Substitutions in a nanobody against a plant cullin domain

The target, a cullin N-terminal domain-containing protein from green plants: MTTHERKTVDLEEGWAFMQKGITKLKNILEGKPEPQFSSEDYMMLYTTIYNMCTQKPPHDYSQQLYDKYRESFEEYISSMVLPSLREKHDEFMLRELVKRWSNHKVMVRWLSRFFHYLDRYFISRRSLLALREVGLSCFRDLVRNQRESKKCSHFLART

The starting nanobody: QVQLVESGGGLVRPGGSLRLSCAASGSSIIYMEMGWYRQAPGKQRELVARIFIPGRTDYADSVKGRFTISRDNAKNAVYLQMNSLKPEDTAVYYCNAFNILSDEGDYWGQGTQVTVSS

Co-folded model of the target and the binder:
């Protein structure tokens, strides 16, 4: 029987593995020394999400992982992006905003790839936003709420 | 760039068997979710079978127990063994690949015709 039983991947353990990959991505975006993701690294991150999403109930963690995907952006924006914008004024703030938006699009591209099983097989069956839109809207919403500058609002409206 | 070439289609009587092959080139399938789809005249393309990178398989209800998808990463190929064929299985069969390393979406082969007829 043990050869036919599938081991359940614990949400906390699987997420701890994902957090290592997400931290590496954040370090790359901040210019810290990090090796690039190898194809094998990427495959392991993707299949970790896949494994947690394809378990039988109540261990299908698709919804929890959808939430954690969004929360990862919220955490990064709050801890890194917003502080860097608060330090700047006028045209310097706008230059920083453009830079941070560009980096954010890169983060959305990579993180949504790790979680792509959700877009392909979870979101399409529900009334949920696609992962790309979740990621992009996090930036627009959090940055708009923290910055009341007319110039900042104009830039975000165009994104 | 991934290219997929199907083979093994043909004419077979009801109850017969066929084995479809999909040869991939341009990239290794080890990082790809692979599948077979089919399209009958006047109908939309539908999933027949899918094999995930860890090796788990999914099948359409209409083919469960009759069809088997498999992959051979060393040969860079995917197969569909079709047994107990029915006239309703008549369609063009397409190989599909989704590369988890790419933003480019799905890759499709040209298709191979399967005809099940008395």
């Amino acid at each position: 029987m043990t050869t036919h039983e599938r081991k359940t991947v614990d949400l906390e353990e699987g997420w701890a593995f994902m957090q290592k990959g997400i931290t590496k991505l954040k370090n790359i975006l901040e210019g810290k020394p990090e090796p690039q993701f190898s194809s094998e690294d990427y495959m392991m991150l993707y299949t970790t999400i896949y494994n947690m999403c394809t378990q039988k109930p109540p261990h299908d963690y698709s919804q929890q992982l959808y939430d954690k995907y969004r929360e990862s952006f919220e955490e990064y924006i709050s801890s890194m992006v917003l502080p860097s914008l608060r330090e700047k004024h006028d045209e310097f703030m706008l230059r920083e905003l453009v830079k941070r938006w560009s980096n954010h699009k890169v983060m959305v591209r990579w993180l949504s790839r790790f979680f792509h099983y959700l877009d392909r097989y979870f979101i399409s069956r529900r009334s949920l936003l696609a992962l790309r839109e979740v990621g992009l809207s996090c930036f627009r919403d959090l940055v708009r709420n923290q910055r009341e500058s007319k110039k900042c609002s104009h830039f975000l409206a165009r994104t | 760039q991934v290219q997929l070439v199907e083979s093994g289609g043909g004419l077979v009587r009801p109850g017969g068997s066929l084995r479809l092959s999909c040869a991939a080139s341009g990239s290794s399938i080890i990082y790809m979710e692979m599948g077979w789809y089919r399209q009958a005249p006047g109908k939309q393309r539908e999933l027949v079978a899918r094999i995930f990178i860890p090796g788990r398989t999914d099948y359409a209800d209409s083919v469960k127990g009759r069809f088997t998808i498999s992959r051979d990463n060393a040969k860079n190929a995917v197969y569909l063994q079709m047994n107990s064929l029915k006239p309703e299985d008549t369609a063009v069969y397409y190989c599909n690949a989704f590369n988890i390393l790419s933003d480019e979406g799905d890759y499709w082969g040209q298709g191979t015709q399967v005809t099940v007829s008395s």

The site is a helical surface of the target. It offers Ser39, Glu40 and Met43, the aromatic rings of Tyr42, Tyr46, Tyr50, Trp110, His116, Tyr117 and Tyr121, and the positive charges of Arg109, Arg113 and Arg120. Numbering runs sequentially along each chain and follows no antibody scheme.

All structures and binding effects here come from computation, not experiment. Each step makes substitutions in the nanobody and compares the result with the parent, the best design so far.

Q: What follows from changing proline 54 to arginine in CDR2 and phenylalanine 98 to aspartate in CDR3?

A: Predicted affinity decreases. Arg54 trades contact with target Tyr50 for a salt bridge to target Glu40, and Asp98 adds a salt bridge to target Arg120. However, the nanobody shifts and its Asp103 loses a bridge to target Arg113. New charge pairs may not repay a disturbed fit.

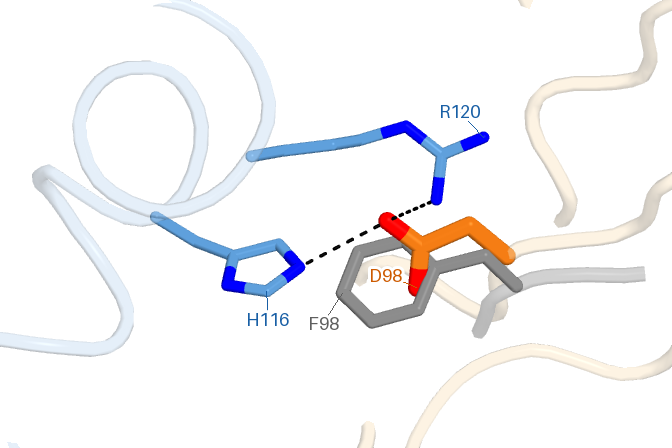
Phenylalanine 98 to aspartate beside target His116 and Arg120, with the old side chain gray, the new one orange and target residues blue. These views use one predicted model apiece and draw its polar contacts as dashes; the text counts only contacts that most of the models share.

Q: How does serine 102 to isoleucine, in CDR3, fare?

A: It scores below the parent. Both side chains only graze target Arg113, so the added hydrophobic bulk finds little to cover. The contacts do not clearly explain the decline.

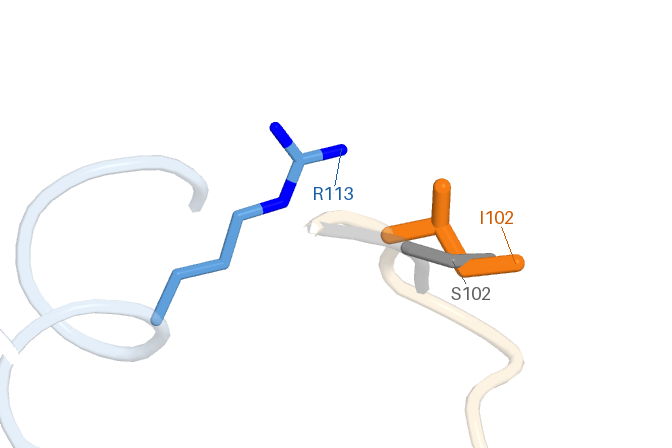
Serine 102 to isoleucine near target Arg113.

Q: What does aspartate 106 to asparagine do in CDR3?

A: The variant is predicted to bind better and becomes the parent. Asp106 formed a salt bridge with target Arg120, whereas Asn106 makes no lasting contact. Nanobody Glu33 and Arg50 give up hydrogen bonds to target Tyr121 and form new ones to target His116 and the Arg120 backbone, respectively. Removing one of two acids sharing that arginine may let the other settle more favorably.

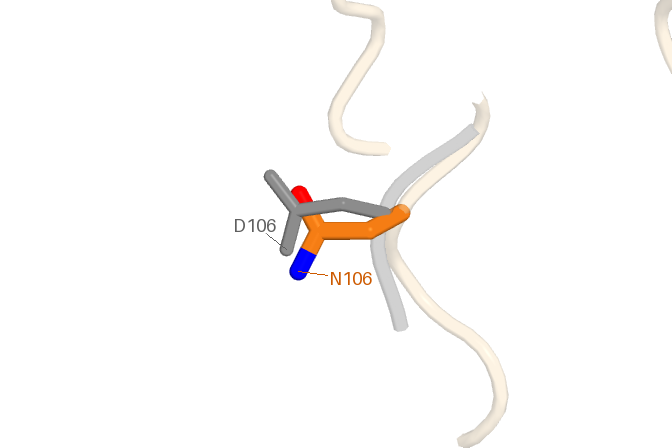
Aspartate 106 to asparagine, with no target residue close enough to draw.

Q: What about phenylalanine 52 to serine in CDR2, with aspartate 103 to asparagine in CDR3?

A: Predicted binding is much weaker. Phe52 lay against target Tyr50, Tyr117 and Arg120, and serine reaches only the first. Neutral Asn103 replaces salt bridges to target Arg109 and Arg113 with a hydrogen bond to Arg113. The nanobody also moves, and either substitution could be responsible.

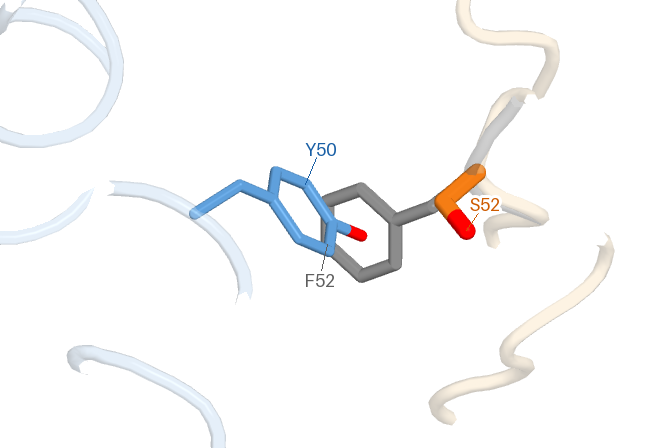
Phenylalanine 52 to serine beside target Tyr50.

Q: How does isoleucine 53 to tyrosine, in CDR2, compare with the parent?

A: It scores far below. Tyr53 keeps isoleucine's contact with target Met43 and adds hydrogen bonds to target Glu40 and Thr47. But the nanobody is displaced, and its Glu33 and Arg50 lose their hydrogen bonds to target His116 and Arg120. The ring is probably too large for the existing fit.

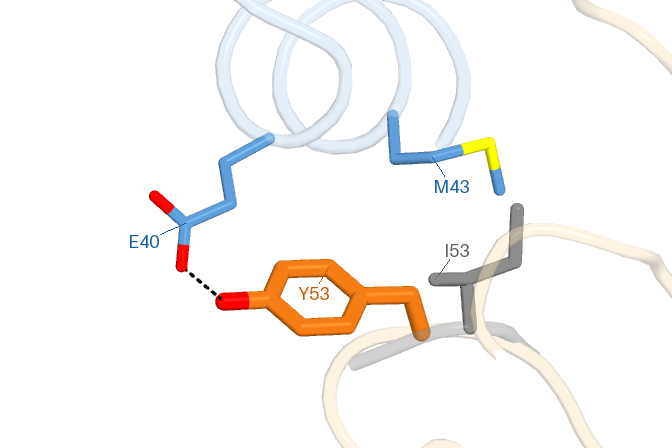
Isoleucine 53 to tyrosine beside target Glu40 and Met43.

Q: Suppose we change glutamate 33 to proline in CDR1 and proline 54 to phenylalanine?

A: Predicted affinity decreases sharply, and no reliable complex emerges. In the parent, Glu33 pairs with target Arg120 and Pro54 rests on target Tyr46 and Tyr50. Proline cannot supply the charge, and phenylalanine may crowd the tyrosines.

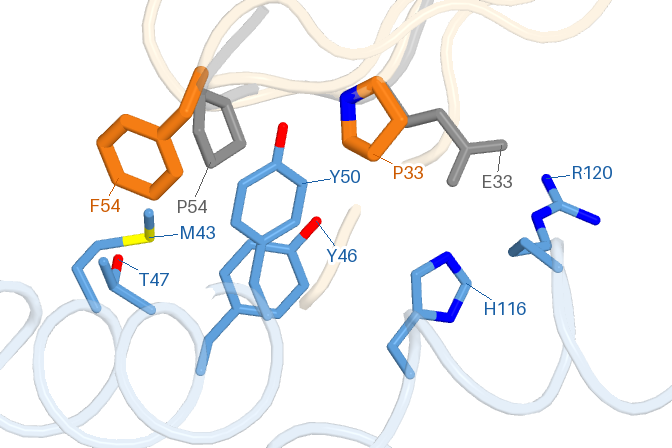
Glutamate 33 to proline and proline 54 to phenylalanine, with target Tyr46, Tyr50, His116 and Arg120.

Q: What results from phenylalanine 52 to methionine with proline 54 to glutamate?

A: The pair is predicted to bind much worse. Met52 touches target Tyr46 and Tyr50 but lacks phenylalanine's contacts with Tyr117 and Arg120. Glu54 leaves target Tyr46 and Tyr50 for Thr47. A flexible chain and an acid may cover this aromatic patch less well than two rings.

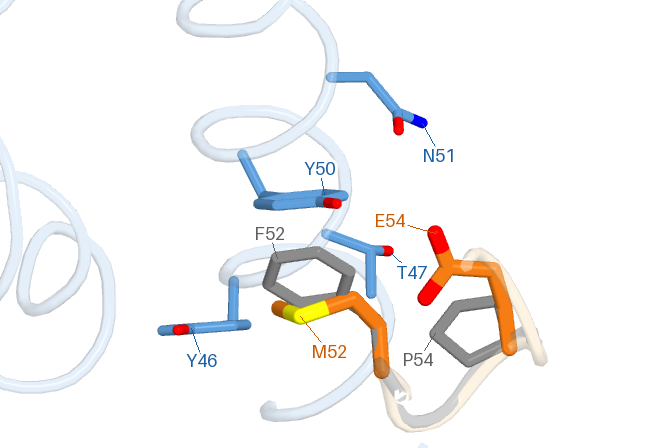
Phenylalanine 52 to methionine and proline 54 to glutamate, with target Tyr46, Thr47 and Tyr50.

Q: And arginine 56 to tyrosine in CDR2, with isoleucine 100 to aspartate in CDR3?

A: This variant scores far below the parent and has no dependable placement. Arg56 hydrogen-bonded to target Tyr117 and Tyr121, while Ile100 nestled against target Met43, Tyr46 and His116. Burying an acid there is probably costly, though losing the arginine may matter too.

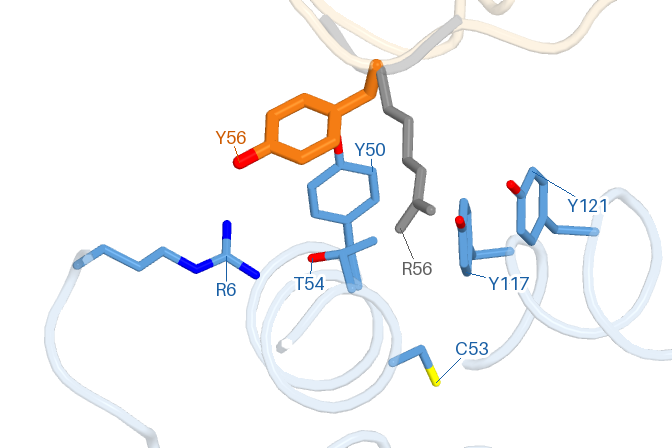
Arginine 56 to tyrosine among target Tyr50, Thr54, Tyr117 and Tyr121.

Q: What is the effect of aspartate 58 to tyrosine in CDR2, with aspartate 103 to glutamine?

A: Predicted binding is far weaker, and the arrangement is uncertain. Asp58 paired with target Arg125, and Asp103 with target Arg109 and Arg113. Neither replacement can form a salt bridge, but the cost of each is unresolved.

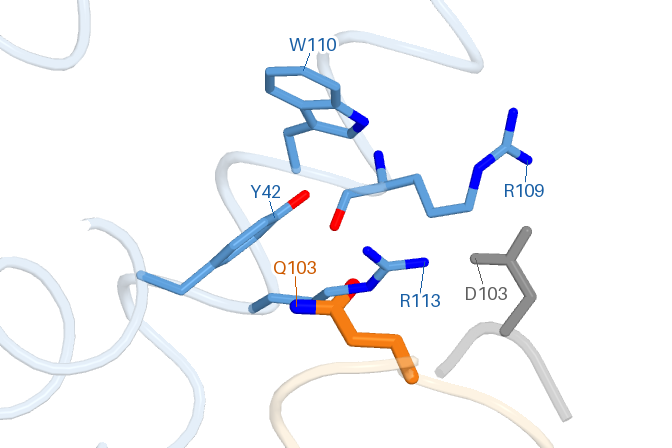
Aspartate 103 to glutamine near target Arg109, Trp110 and Arg113.

Q: Within CDR2, how do arginine 50 to tyrosine and glycine 55 to valine fare?

A: Predicted affinity decreases greatly, with no trustworthy structure. Despite their like charges, nanobody Arg50 hydrogen-bonded to the backbone of target Arg120. Gly55 only brushed target Tyr50, but glycine allows turns that valine resists, so the loop shape may suffer.

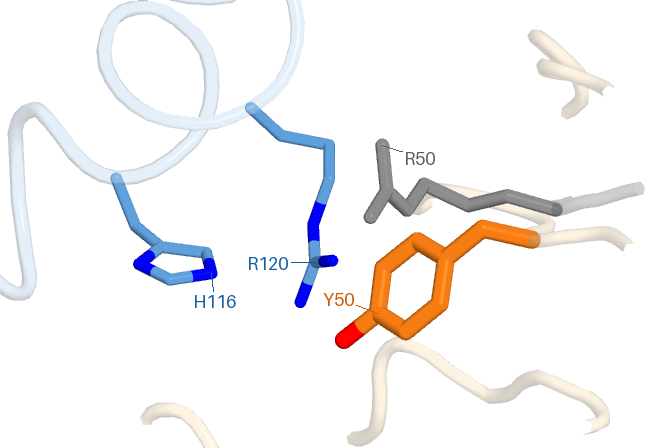
Arginine 50 to tyrosine near target His116 and Arg120.

Q: What happens with phenylalanine 98 to aspartate and aspartate 103 to leucine?

A: Predicted affinity increases, and both substitutions are carried forward. Phe98 touched target His116, whereas Asp98 bridges target Arg113 and Arg120. Leu103 gives up aspartate's salt bridges to lie against target Arg109 and Trp110. The pair plausibly moves the negative charge to a better spot while covering a hydrophobic one. Asp98 appeared earlier in a variant predicted to be weaker, so context seems to matter.

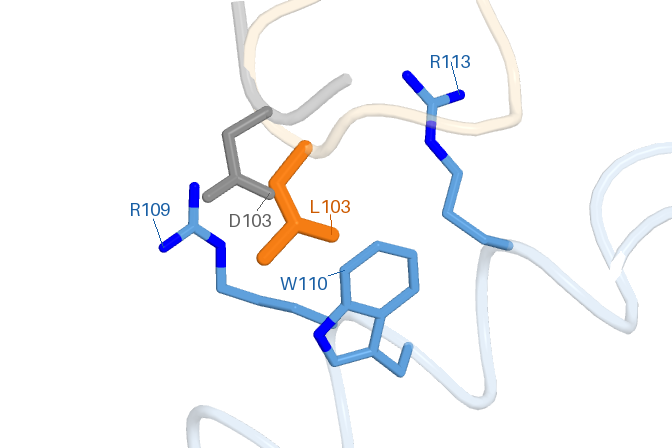
Aspartate 103 to leucine beside target Arg109, Trp110 and Arg113.

Q: In CDR3, what comes of asparagine 99 to threonine with serine 102 to glycine?

A: The design is predicted to bind far worse and cannot be placed with confidence. Both original residues hydrogen-bonded to target Arg113 through their backbones. Branched threonine or flexible glycine might upset the loop shape those bonds need.

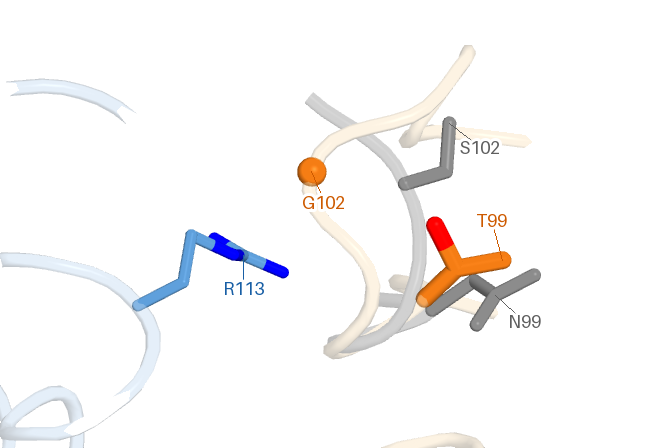
Asparagine 99 to threonine and serine 102 to glycine, with target Arg113.

Q: How does phenylalanine 52 to asparagine do alone?

A: It scores far below the parent. The ring sat against target Tyr50, Tyr117, Arg120 and Tyr121, whereas the small amide only skims target Tyr46, Tyr50 and Tyr121. Nanobody Arg56 also lets go of target Tyr50. Lost packing is a plausible cause in this parent.

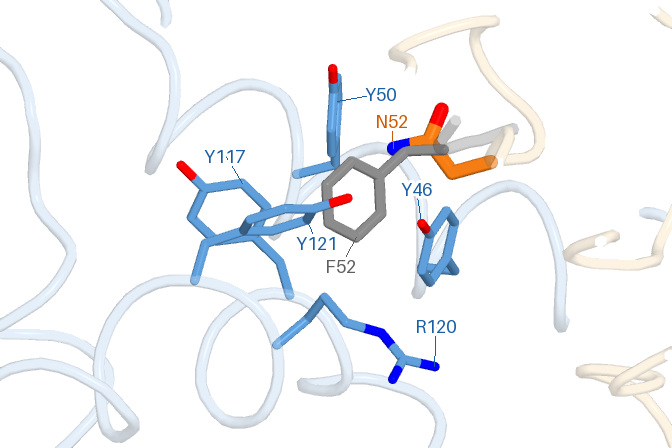
Phenylalanine 52 to asparagine among target Tyr46, Tyr50, Tyr117, Arg120 and Tyr121.

Q: What about tyrosine 31 to leucine in CDR1, with aspartate 58 to proline?

A: Predicted binding is much weaker, with no clear docking position. Tyr31 covered target Ser39 and Met43, and Asp58 touched target Tyr121 and paired with Arg125. Leucine offers less surface, while proline removes the charge and may distort the strand.

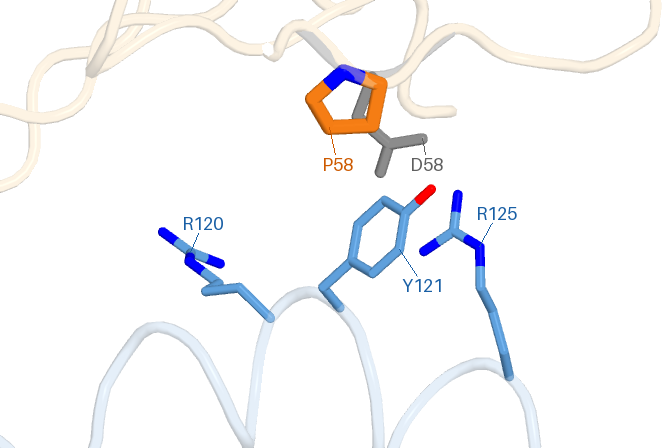
Aspartate 58 to proline near target Arg120, Tyr121 and Arg125.

Q: What if phenylalanine 52 to asparagine is combined with asparagine 99 to serine?

A: The combination is predicted to bind better and becomes the parent. Asn52 again makes only glancing contacts, and Ser99 keeps the backbone hydrogen bond to target Arg113. Nanobody Leu103 gains a backbone hydrogen bond to target Arg109. Since Asn52 alone scores far lower, serine makes the difference in this pairing, perhaps by helping CDR3 settle. The contacts do not fully explain the reversal, and Ser99 is untested alone.

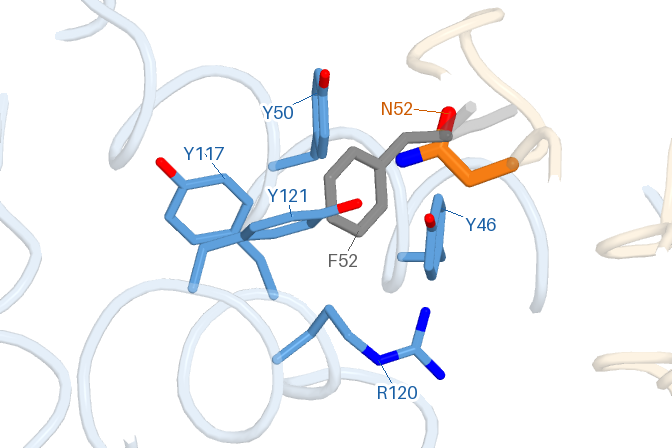
Phenylalanine 52 to asparagine, with target Tyr46, Tyr50, Tyr117, Arg120 and Tyr121.

Q: How do isoleucine 100 to glutamate and serine 102 to phenylalanine fare?

A: Predicted affinity decreases steeply, leaving the complex ill defined. Ile100 fitted against target Tyr42, Met43 and Tyr46, an unlikely home for a charge. Phenylalanine might also disturb the backbone bond from position 102 to target Arg113.

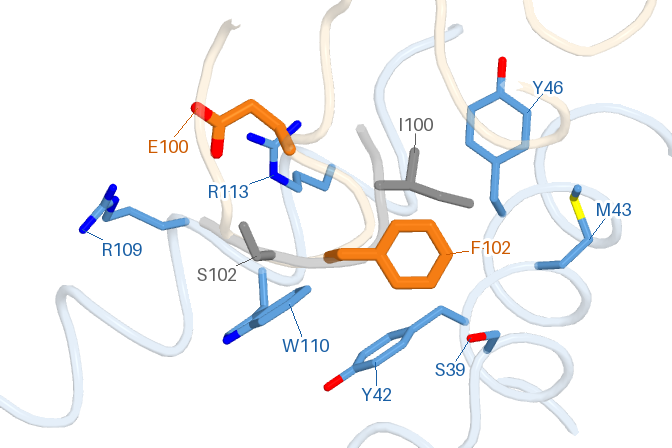
Isoleucine 100 to glutamate and serine 102 to phenylalanine, with target Tyr42, Met43, Tyr46 and Arg113.

Q: What follows from tyrosine 31 to leucine with glutamate 33 to threonine?

A: The variant scores far below the parent, without a credible bound structure. Leucine replaces the ring over target Ser39 and Met43, and threonine cannot keep the salt bridge to target Arg120. Either loss could contribute.

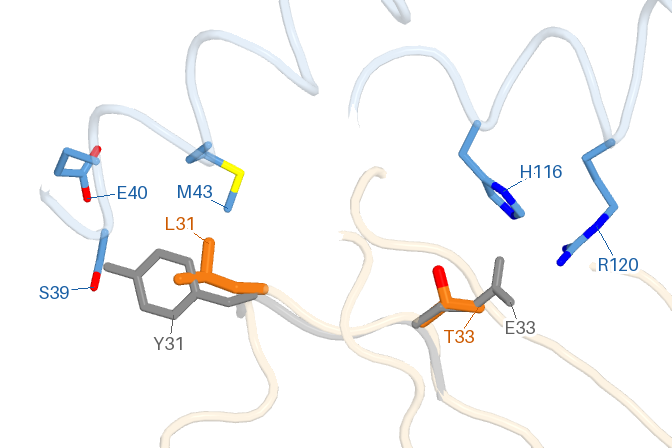
Tyrosine 31 to leucine and glutamate 33 to threonine, with target Ser39, Met43 and Arg120.

Q: What does glutamate 33 to aspartate do?

A: Predicted binding is far weaker. Asp33 keeps the salt bridge to target Arg120 and adds a hydrogen bond to target Tyr46, but nanobody Ile100 loses contact with target Met43. The shorter acid may pull the interface out of register, although the contacts say little about why the drop is so large.

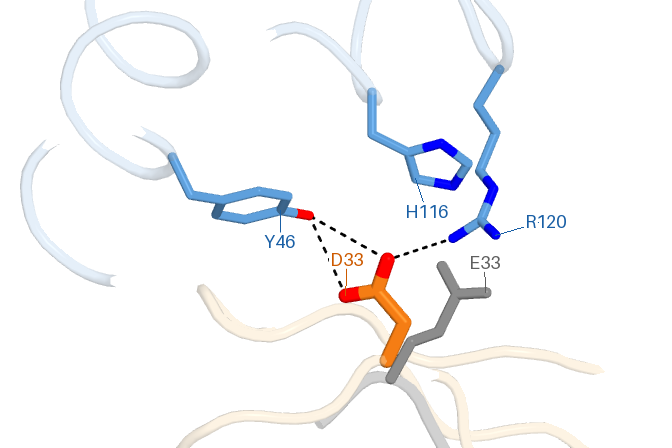
Glutamate 33 to aspartate near target Tyr46, His116 and Arg120.

The best design overall carries Asn52, Asp98, Ser99, Leu103 and Asn106. It is predicted to bind far better than the start, with a confidently modelled interface.

Its sequence: QVQLVESGGGLVRPGGSLRLSCAASGSSIIYMEMGWYRQAPGKQRELVARINIPGRTDYADSVKGRFTISRDNAKNAVYLQMNSLKPEDTAVYYCNADSILSLEGNYWGQGTQVTVSS

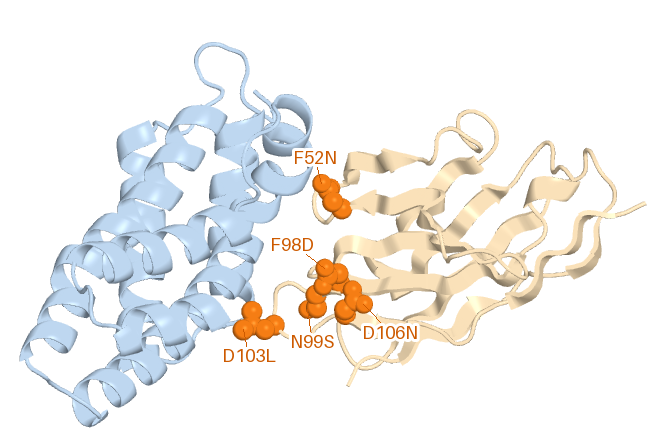
The whole final complex, with the target pale blue, the nanobody pale orange and side chains that differ from the start as orange spheres.

Against this target, the predictions favor a nanobody that covers the surface around target Tyr42, Met43, Tyr46 and Tyr50 with compact nonpolar side chains: Ile53, Pro54, Ile100 and Leu101, flanked by Tyr31. They also favor well-placed acids, with Glu33 meeting target Arg120, Asp98 meeting Arg113 and Glu104 meeting Arg109, while position 106 does better neutral. Alongside Asp98, leucine suits position 103 against target Trp110. Small serines at 99 and 102 accompany backbone bonds to target Arg113, and nanobody Arg56 and Asp58 contact target Tyr121.

The predictions argue against tyrosine at 53, isoleucine at 102, a shorter acid at 33 and asparagine at 52 without Ser99. Acids at 100 also look unfavorable, though they appear only in paired substitutions. An added salt bridge or hydrogen bond is no sure gain when it displaces the contacts around it.